The surface this nanobody covers on bacterial large ribosomal subunit protein uL24 is mostly strands and neighbouring loops, with charged side chains scattered among nonpolar ones. All structures here are modelled, and computation alone decides whether a mutation strengthens, weakens or maintains binding.

Target sequence: MKKFKLKKKDMVLVIAGKDKGKKGEVIQLFDTTDRVLVSKINLVWKHKKPSQNEPGGREQMEAPIHVSNIMLIDPESEKPTRVKRDTLANGDRTRVSKKTGKVIL

Starting binder: QVKLEESGGGSVQAGGSLRLSCAASGHIGDDYAMGWFRQVPGKEREGVARIYGGSDYKWYADSVRDRFTISQDNAKNTVYLQMNSLKLEDTAIYYCTLIESPGILFDLDYAVWGQGTQVTVSS

Predicted starting complex, target first:
């Protein structure tokens, strides 16, 4: 199984779609669908119409986007990078920039 | 089932402050959002503020940005809404809500609602 290369609070760049070029933080990850919530990205209005037993309401919320539409921003270099997963000798998993070979925590 | 207990409402003069609390009872995981909606009688409920438990990301409606602050105490499963510089138009019933994953993913339902607490701002 493919493991996520992203973590909550990672900075990411949107590389495709209507929000291309925008940056945001990872809010939440959905491993089973390879989707994430990214702050201020893919904002939609959620509107539930009132019914007899449920109140209606509306709010603005980030909708999930697929991980293929974003790229991690390396916090040290502040540049977008592709990453690979690596396993340290002690068994801990880590992320490594494909461009520089440096660990991304 | 998860239940929400709201507190902290009341009456205050314009320019004053109130702090709302919402405590969740029962088991909630790390992948949730909690927050408040408010309702002026005769109008639709509107979202006020939301906080994501795992990331501490915070969203605010434009009408309250810079005046309200949402925060959480994960040890107590409680979120707080600090409402400063209150205005007459902030008068409403405030409802705490909780949404767990996967409800955040798809056609989100507001999974749990509090009973509401009145906030009244007077001149």
């Amino acid at each position: 199984m493919k493991k996520f290369k992203l973590k909550k609070k990672d900075m990411v760049l949107v590389i495709a779609g209507k929000d291309k070029g925008k940056k945001g933080e990872v809010i939440q990850l959905f491993d089973t669908t390879d989707r994430v919530l990214v702050s201020k990205i893919n904002l939609v209005w959620k509107h539930k119409k009132p019914s007899q037993n449920e109140p209606g309401g509306r709010e603005q919320m980030e909708a999930p986007i697929h991980v293929s539409n974003i790229m991690l921003i390396d916090p040290e270099s502040e540049k977008p990078t592709r990453v690979k997963r690596d396993t340290l000798a002690n068994g801990d998993r880590t992320r490594v920039s494909k461009k520089t070979g440096k660990v991304i925590l | 089932q998860v239940k929400l207990e709201e507190s902290g409402g009341g009456s205050v003069q314009a320019g004053g402050s109130l702090r709302l609390s919402c405590a969740a009872s029962g088991h909630i995981g790390d992948d949730y959002a909690m927050g408040w909606f408010r309702q002026v009688p005769g109008k639709e409920r509107e979202g006020v503020a939301r906080i994501y438990g795992g990331s501490d990301y915070k969203w605010y409606a434009d009408s309250v940005r810079d005046r309200f602050t949402i925060s959480q105490d994960n040890a107590k499963n409680t979120v707080y809404l600090q409402m400063n510089s209150l205005k007459l138009e902030d008068t409403a019933i405030y409802y705490c809500t909780l949404i767990e994953s996967p409800g955040i993913l798809f056609d989100l339902d507001y999974a749990v609602w509090g009973q509401g607490t009145q906030v009244t701002v007077s001149s």

Numbering runs sequentially along each chain, not by an antibody scheme. Every mutation is in the binder, and each mutant is built on and compared with the best design so far.

## Mutant 1

Problem: Say what S55E in CDR2 does to the interaction.

Solution: It is predicted to loosen it greatly. Ser55 lies against target Ile27, hydrogen-bonding to its backbone and to Lys9. The mutant has no reliable pose; glutamate may be too long and charged for this spot.

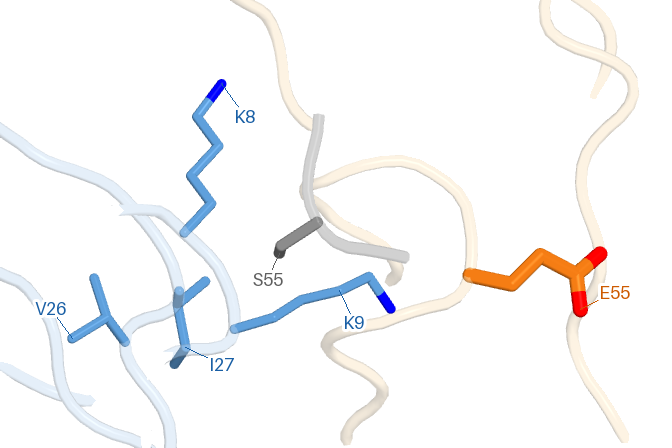
S55E overlaid on the earlier pose, with the old side chain gray, the new orange, and target residues including Lys9 and Ile27 blue. Only one of the repeated predictions is pictured each time, with dashes for its possible hydrogen bonds; the discussion ignores those that don't recur across predictions.

## Mutant 2

Problem: Does S55Y/Y57L in CDR2 improve binding?

Solution: No, predicted binding is far worse, with no convincing pose. Tyr57 normally contacts target Ile27 and Ser39 and hydrogen-bonds to Glu62. Leucine cannot make that bond, and tyrosine may crowd position 55, but the effects are inseparable.

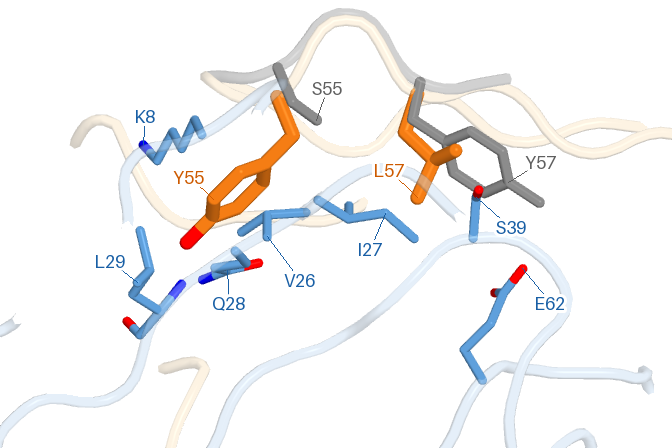
S55Y/Y57L overlaid on the earlier pose, near target Ile27, Ser39 and Glu62.

## Mutant 3

Problem: What is the likely effect of L108I in CDR3?

Solution: Likely no real change. Leucine rests against target Lys46, while isoleucine only grazes it, so that close fit seems dispensable. The starting design stays.

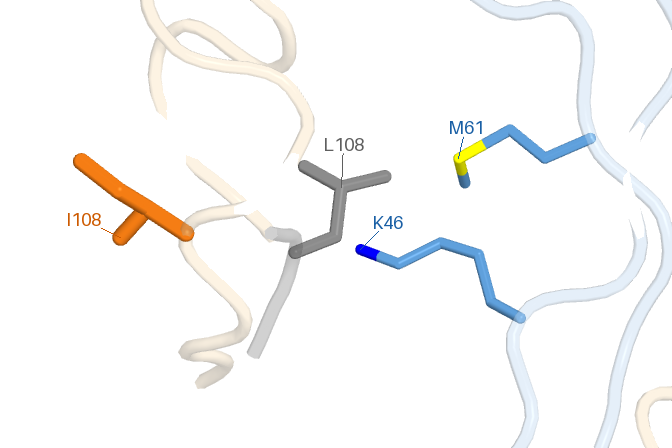
L108I beside target Lys46 and Met61.

## Mutant 4

Problem: Is the CDR2 mutant R50F a stronger binder or a weaker one?

Solution: Much weaker, by prediction, with no dependable pose. Arg50 forms salt bridges with target Glu59 and Glu62, hydrogen-bonds to the Gln60 backbone and touches Met61. Phenylalanine offers bulk but neither charge nor a side-chain hydrogen-bond donor.

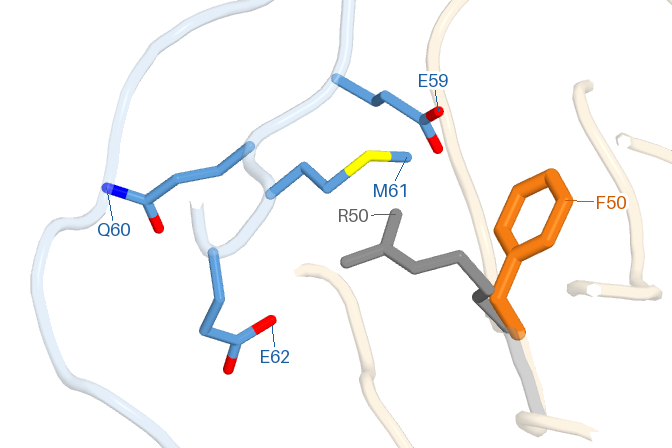
R50F overlaid on the earlier pose, near target Glu59, Gln60, Met61 and Glu62.

## Mutant 5

Problem: Gain, loss or no change from P102S in CDR3?

Solution: A predicted gain, and it is carried forward. Neither residue steadily touches the target. Elsewhere, binder Glu44 trades target Gly57 for a salt bridge with Arg58, and at target Lys46 a salt bridge from binder Asp107 replaces Phe106's backbone hydrogen bond. Removing proline may let the loop resettle.

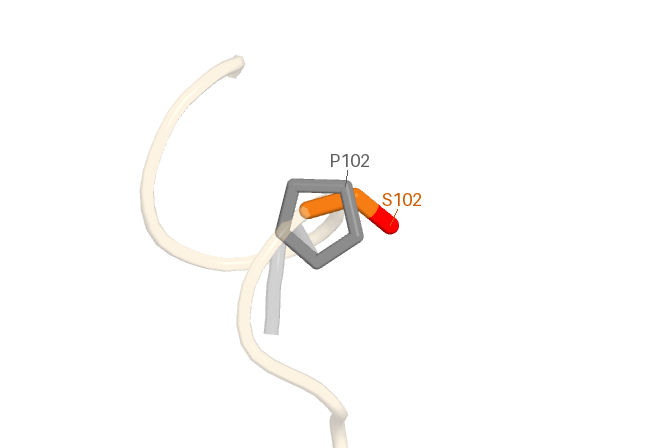
P102S, with no target residue close enough to draw.

## Mutant 6

Problem: Say what D30S in CDR1 does to the interaction.

Solution: It loosens the modelled interaction. Aspartate has no steady contact, and serine only brushes target Lys8. In CDR3, Ile104 and Leu105 lose target Phe30, and Ile104 also loses Leu37. The local contacts do not explain this.

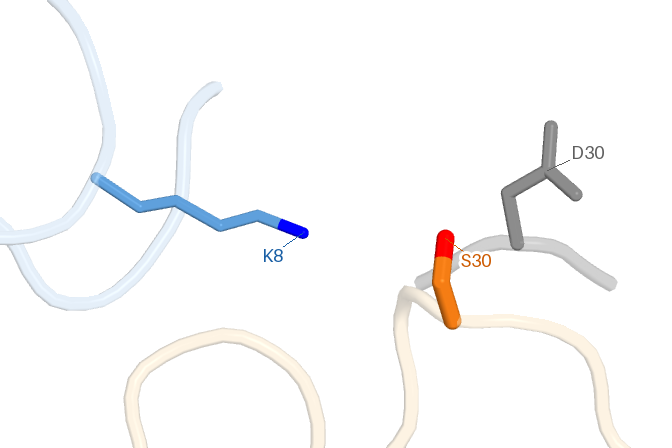
D30S near target Lys8.

## Mutant 7

Problem: Does D31T in CDR1 improve binding?

Solution: No, predicted binding falls sharply, and no trustworthy pose emerges. Asp31 forms a salt bridge with target Lys8 and lies against Gln28. Threonine is neutral, so the missing charge is a plausible cause.

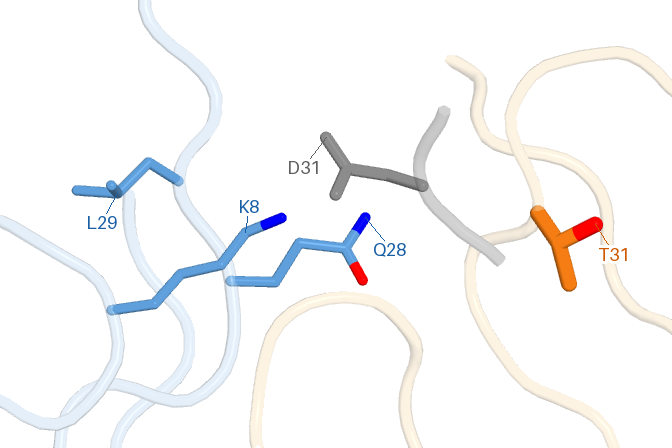
D31T overlaid on the earlier pose, near target Lys8 and Gln28.

## Mutant 8

Problem: What is the likely effect of A111R in CDR3?

Solution: Likely a gain in binding, so it joins P102S. Alanine scarcely reaches target Glu54, whereas arginine forms a salt bridge with Glu59, and binder Glu46 gains contact with target Arg58. A long, positive side chain seems to suit this acidic spot.

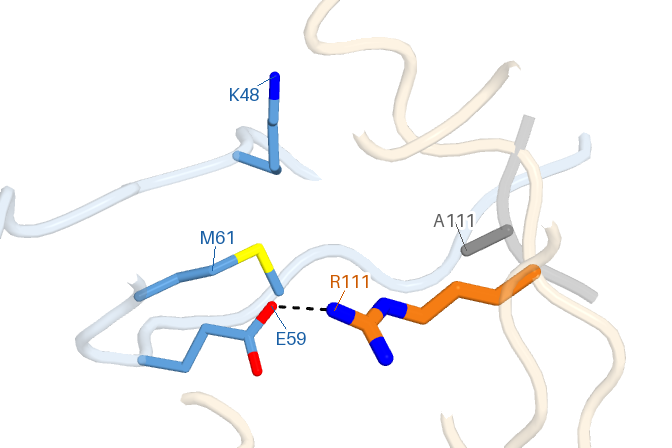
A111R with target Lys48, Glu59 and Met61.

## Mutant 9

Problem: Is the CDR2 mutant Y52E a stronger binder or a weaker one?

Solution: Far weaker in the prediction, with no settled pose. Tyr52 covers target Ile27 and Leu37, and a carboxylate is probably a poor partner for these hydrophobic side chains.

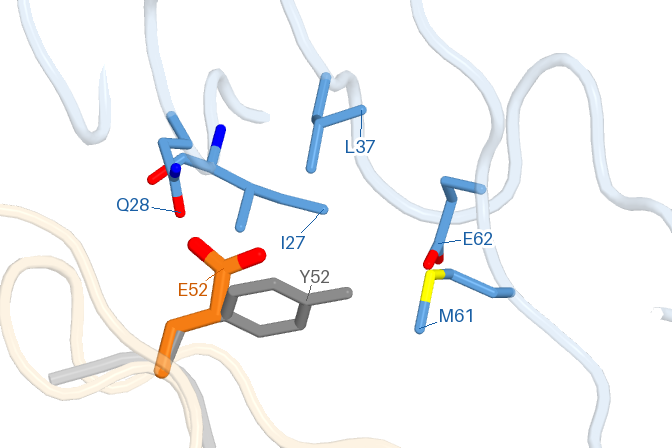
Y52E overlaid on the earlier pose, near target Ile27, Leu37 and Glu62.

## Mutant 10

Problem: Gain, loss or no change from D30S, now that Arg111 is present?

Solution: No predicted change, and it is not kept. Both residues merely skim target Lys8. The earlier loss evidently does not hold in every background.

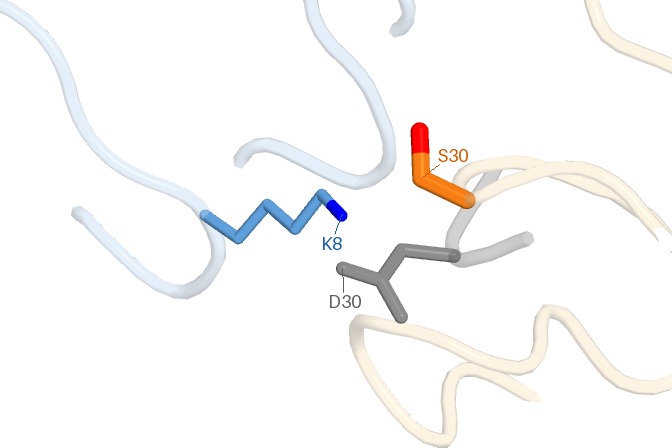
D30S beside target Lys8.

## Mutant 11

Problem: Say what R50G/D109N does to the interaction.

Solution: It is predicted to loosen it drastically, leaving no credible pose. Glycine removes Arg50's salt bridges. In CDR3, Asp109 touches target Lys48 but sits near the like-charged Glu54, so neutralizing it could cut either way. R50F makes the lost arginine a suspect, though neither mutation is isolated.

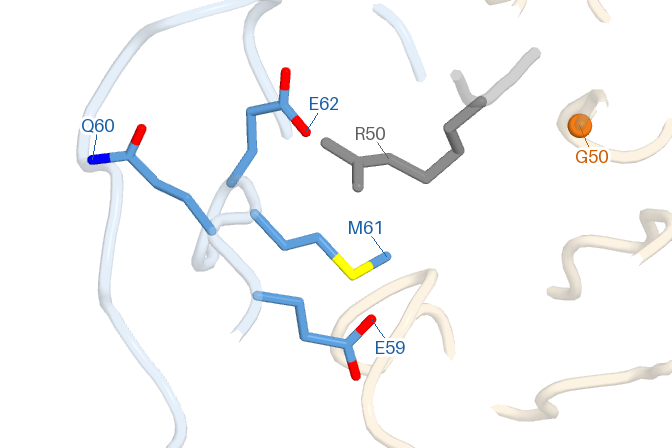
R50G with target Glu59, Gln60, Met61 and Glu62.

## Mutant 12

Problem: Does G54D/L105T, in CDR2 and CDR3, improve binding?

Solution: Yes, predicted binding rises, and both are kept. Gly54 hardly touches target Lys8, but aspartate forms a salt bridge with it. Leu105 contacts target Phe30 and Pro64, while threonine only grazes Phe30. Binder Asp31 and Phe106 engage target Gln28 as Ser101 releases it, binder Tyr52 and Ile104 leave Leu37, and Ile104 meets Thr33. The salt bridge is a tempting explanation, but neither mutation is tested alone.

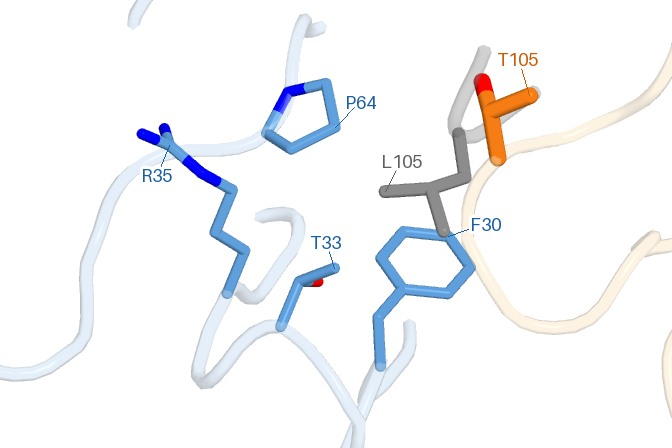
L105T with target Phe30, Thr33, Arg35 and Pro64.

## Mutant 13

Problem: What is the likely effect of L108N in CDR3?

Solution: Likely a loss in binding. Leu108 now lies against target Lys46 and Met61, and asparagine holds neither. Binder Phe106 picks up Lys46, but contacts with target Gln28 and Thr33 go. Since isoleucine was tolerated, hydrophobicity may matter more than exact shape.

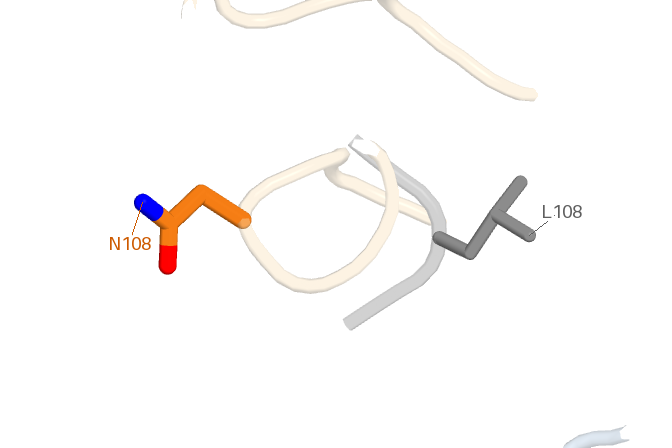
L108N with the old binder overlaid on the new pose and no target residue close enough to draw.

## Mutant 14

Problem: Is the CDR3 mutant T105V a stronger binder or a weaker one?

Solution: Neither; predicted binding is equivalent, and threonine stays. These similarly shaped residues both just brush target Phe30, so the hydroxyl appears unimportant. Binder Glu44 loses target His47 without evident cost.

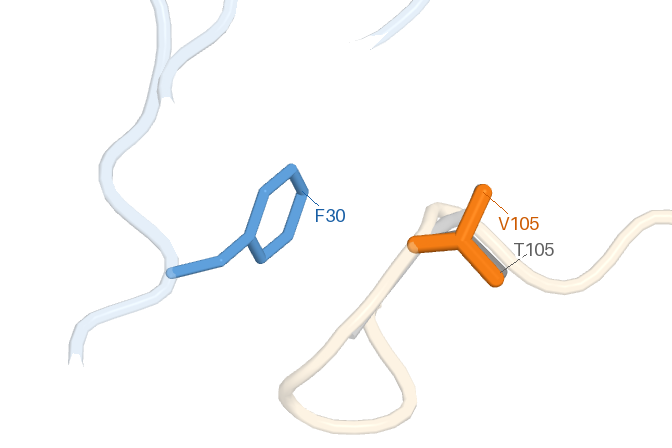
T105V beside target Phe30.

## Mutant 15

Problem: Gain, loss or no change from I104T in CDR3?

Solution: No change is predicted, and isoleucine stays. Both residues sit against target Thr33, which seems to accept either branched side chain.

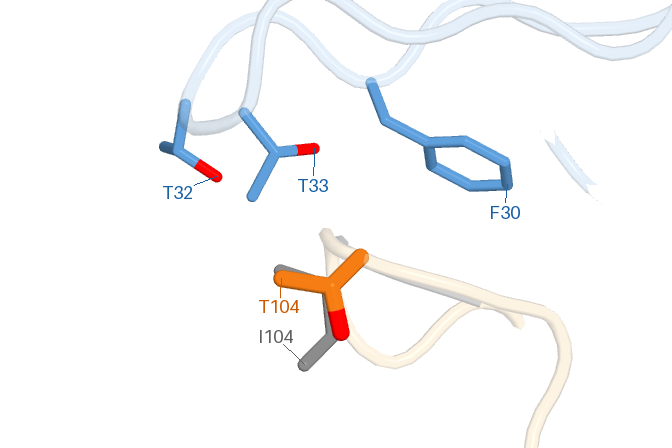
I104T with target Phe30, Thr32 and Thr33.

## Mutant 16

Problem: Say what S55G in CDR2 does to the interaction.

Solution: It loosens the modelled interaction. Glycine gives up serine's contact and hydrogen bond with target Ile27. Binder Tyr52 gains a hydrogen bond to target Glu62, but Ile104 loses target Thr33 and Phe106 loses Phe30. Taken with S55E, this suggests position 55 needs a small side chain that can hydrogen-bond.

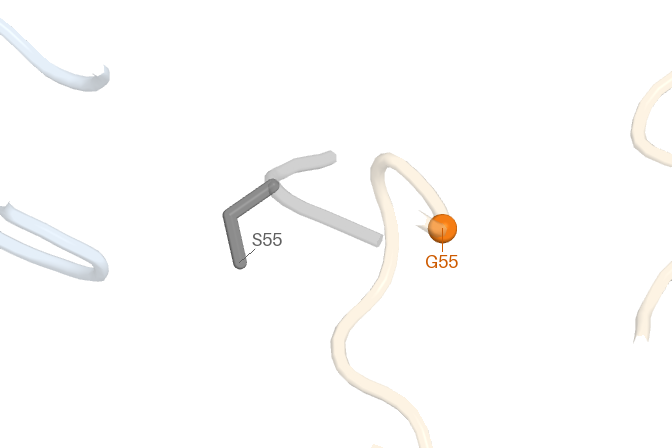
S55G with the old binder overlaid on the new pose and no target residue close enough to draw.

## What the target wants

The best design overall is mutant 12, carrying G54D/P102S/L105T/A111R. It is predicted to bind far better than the start, with a confidently modelled interface.

Final binder: QVKLEESGGGSVQAGGSLRLSCAASGHIGDDYAMGWFRQVPGKEREGVARIYGDSDYKWYADSVRDRFTISQDNAKNTVYLQMNSLKLEDTAIYYCTLIESSGITFDLDYRVWGQGTQVTVSS

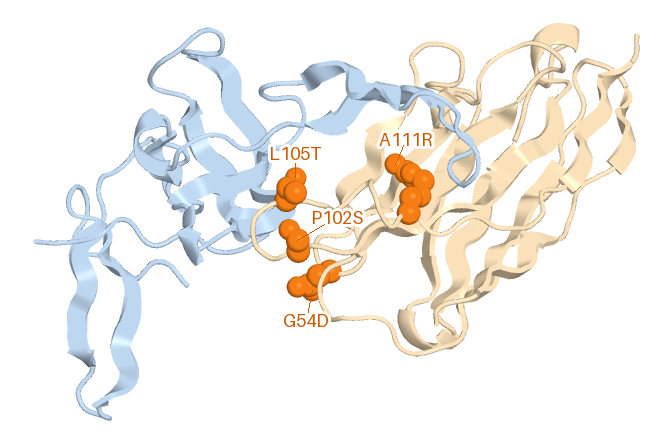
The final complex, with target pale blue, binder pale orange and side chains that differ from the start as orange spheres.

The predictions favor complementary charges: binder Arg50 facing target Glu59 and Glu62, Arg111 facing Glu59, and Asp31 facing Lys8. Binder Asp54 also pairs with Lys8, though its benefit appears only alongside Thr105. Framework Glu44 and Glu46 pair with target Arg58 but are never mutated.

Around target Ile27, the models prefer a small, hydrogen-bonding Ser55 and aromatic Tyr52, with Tyr57 alongside. In CDR3 they favor a hydrophobic residue at 108, near target Lys46 and Met61, and serine over proline at 102. Binder positions 104 and 105 tolerate conservative swaps.

The changes to avoid, by these predictions, are removing the charge at binder position 31 or 50, placing an acid at 52, enlarging or removing the side chain at 55, and making 108 polar.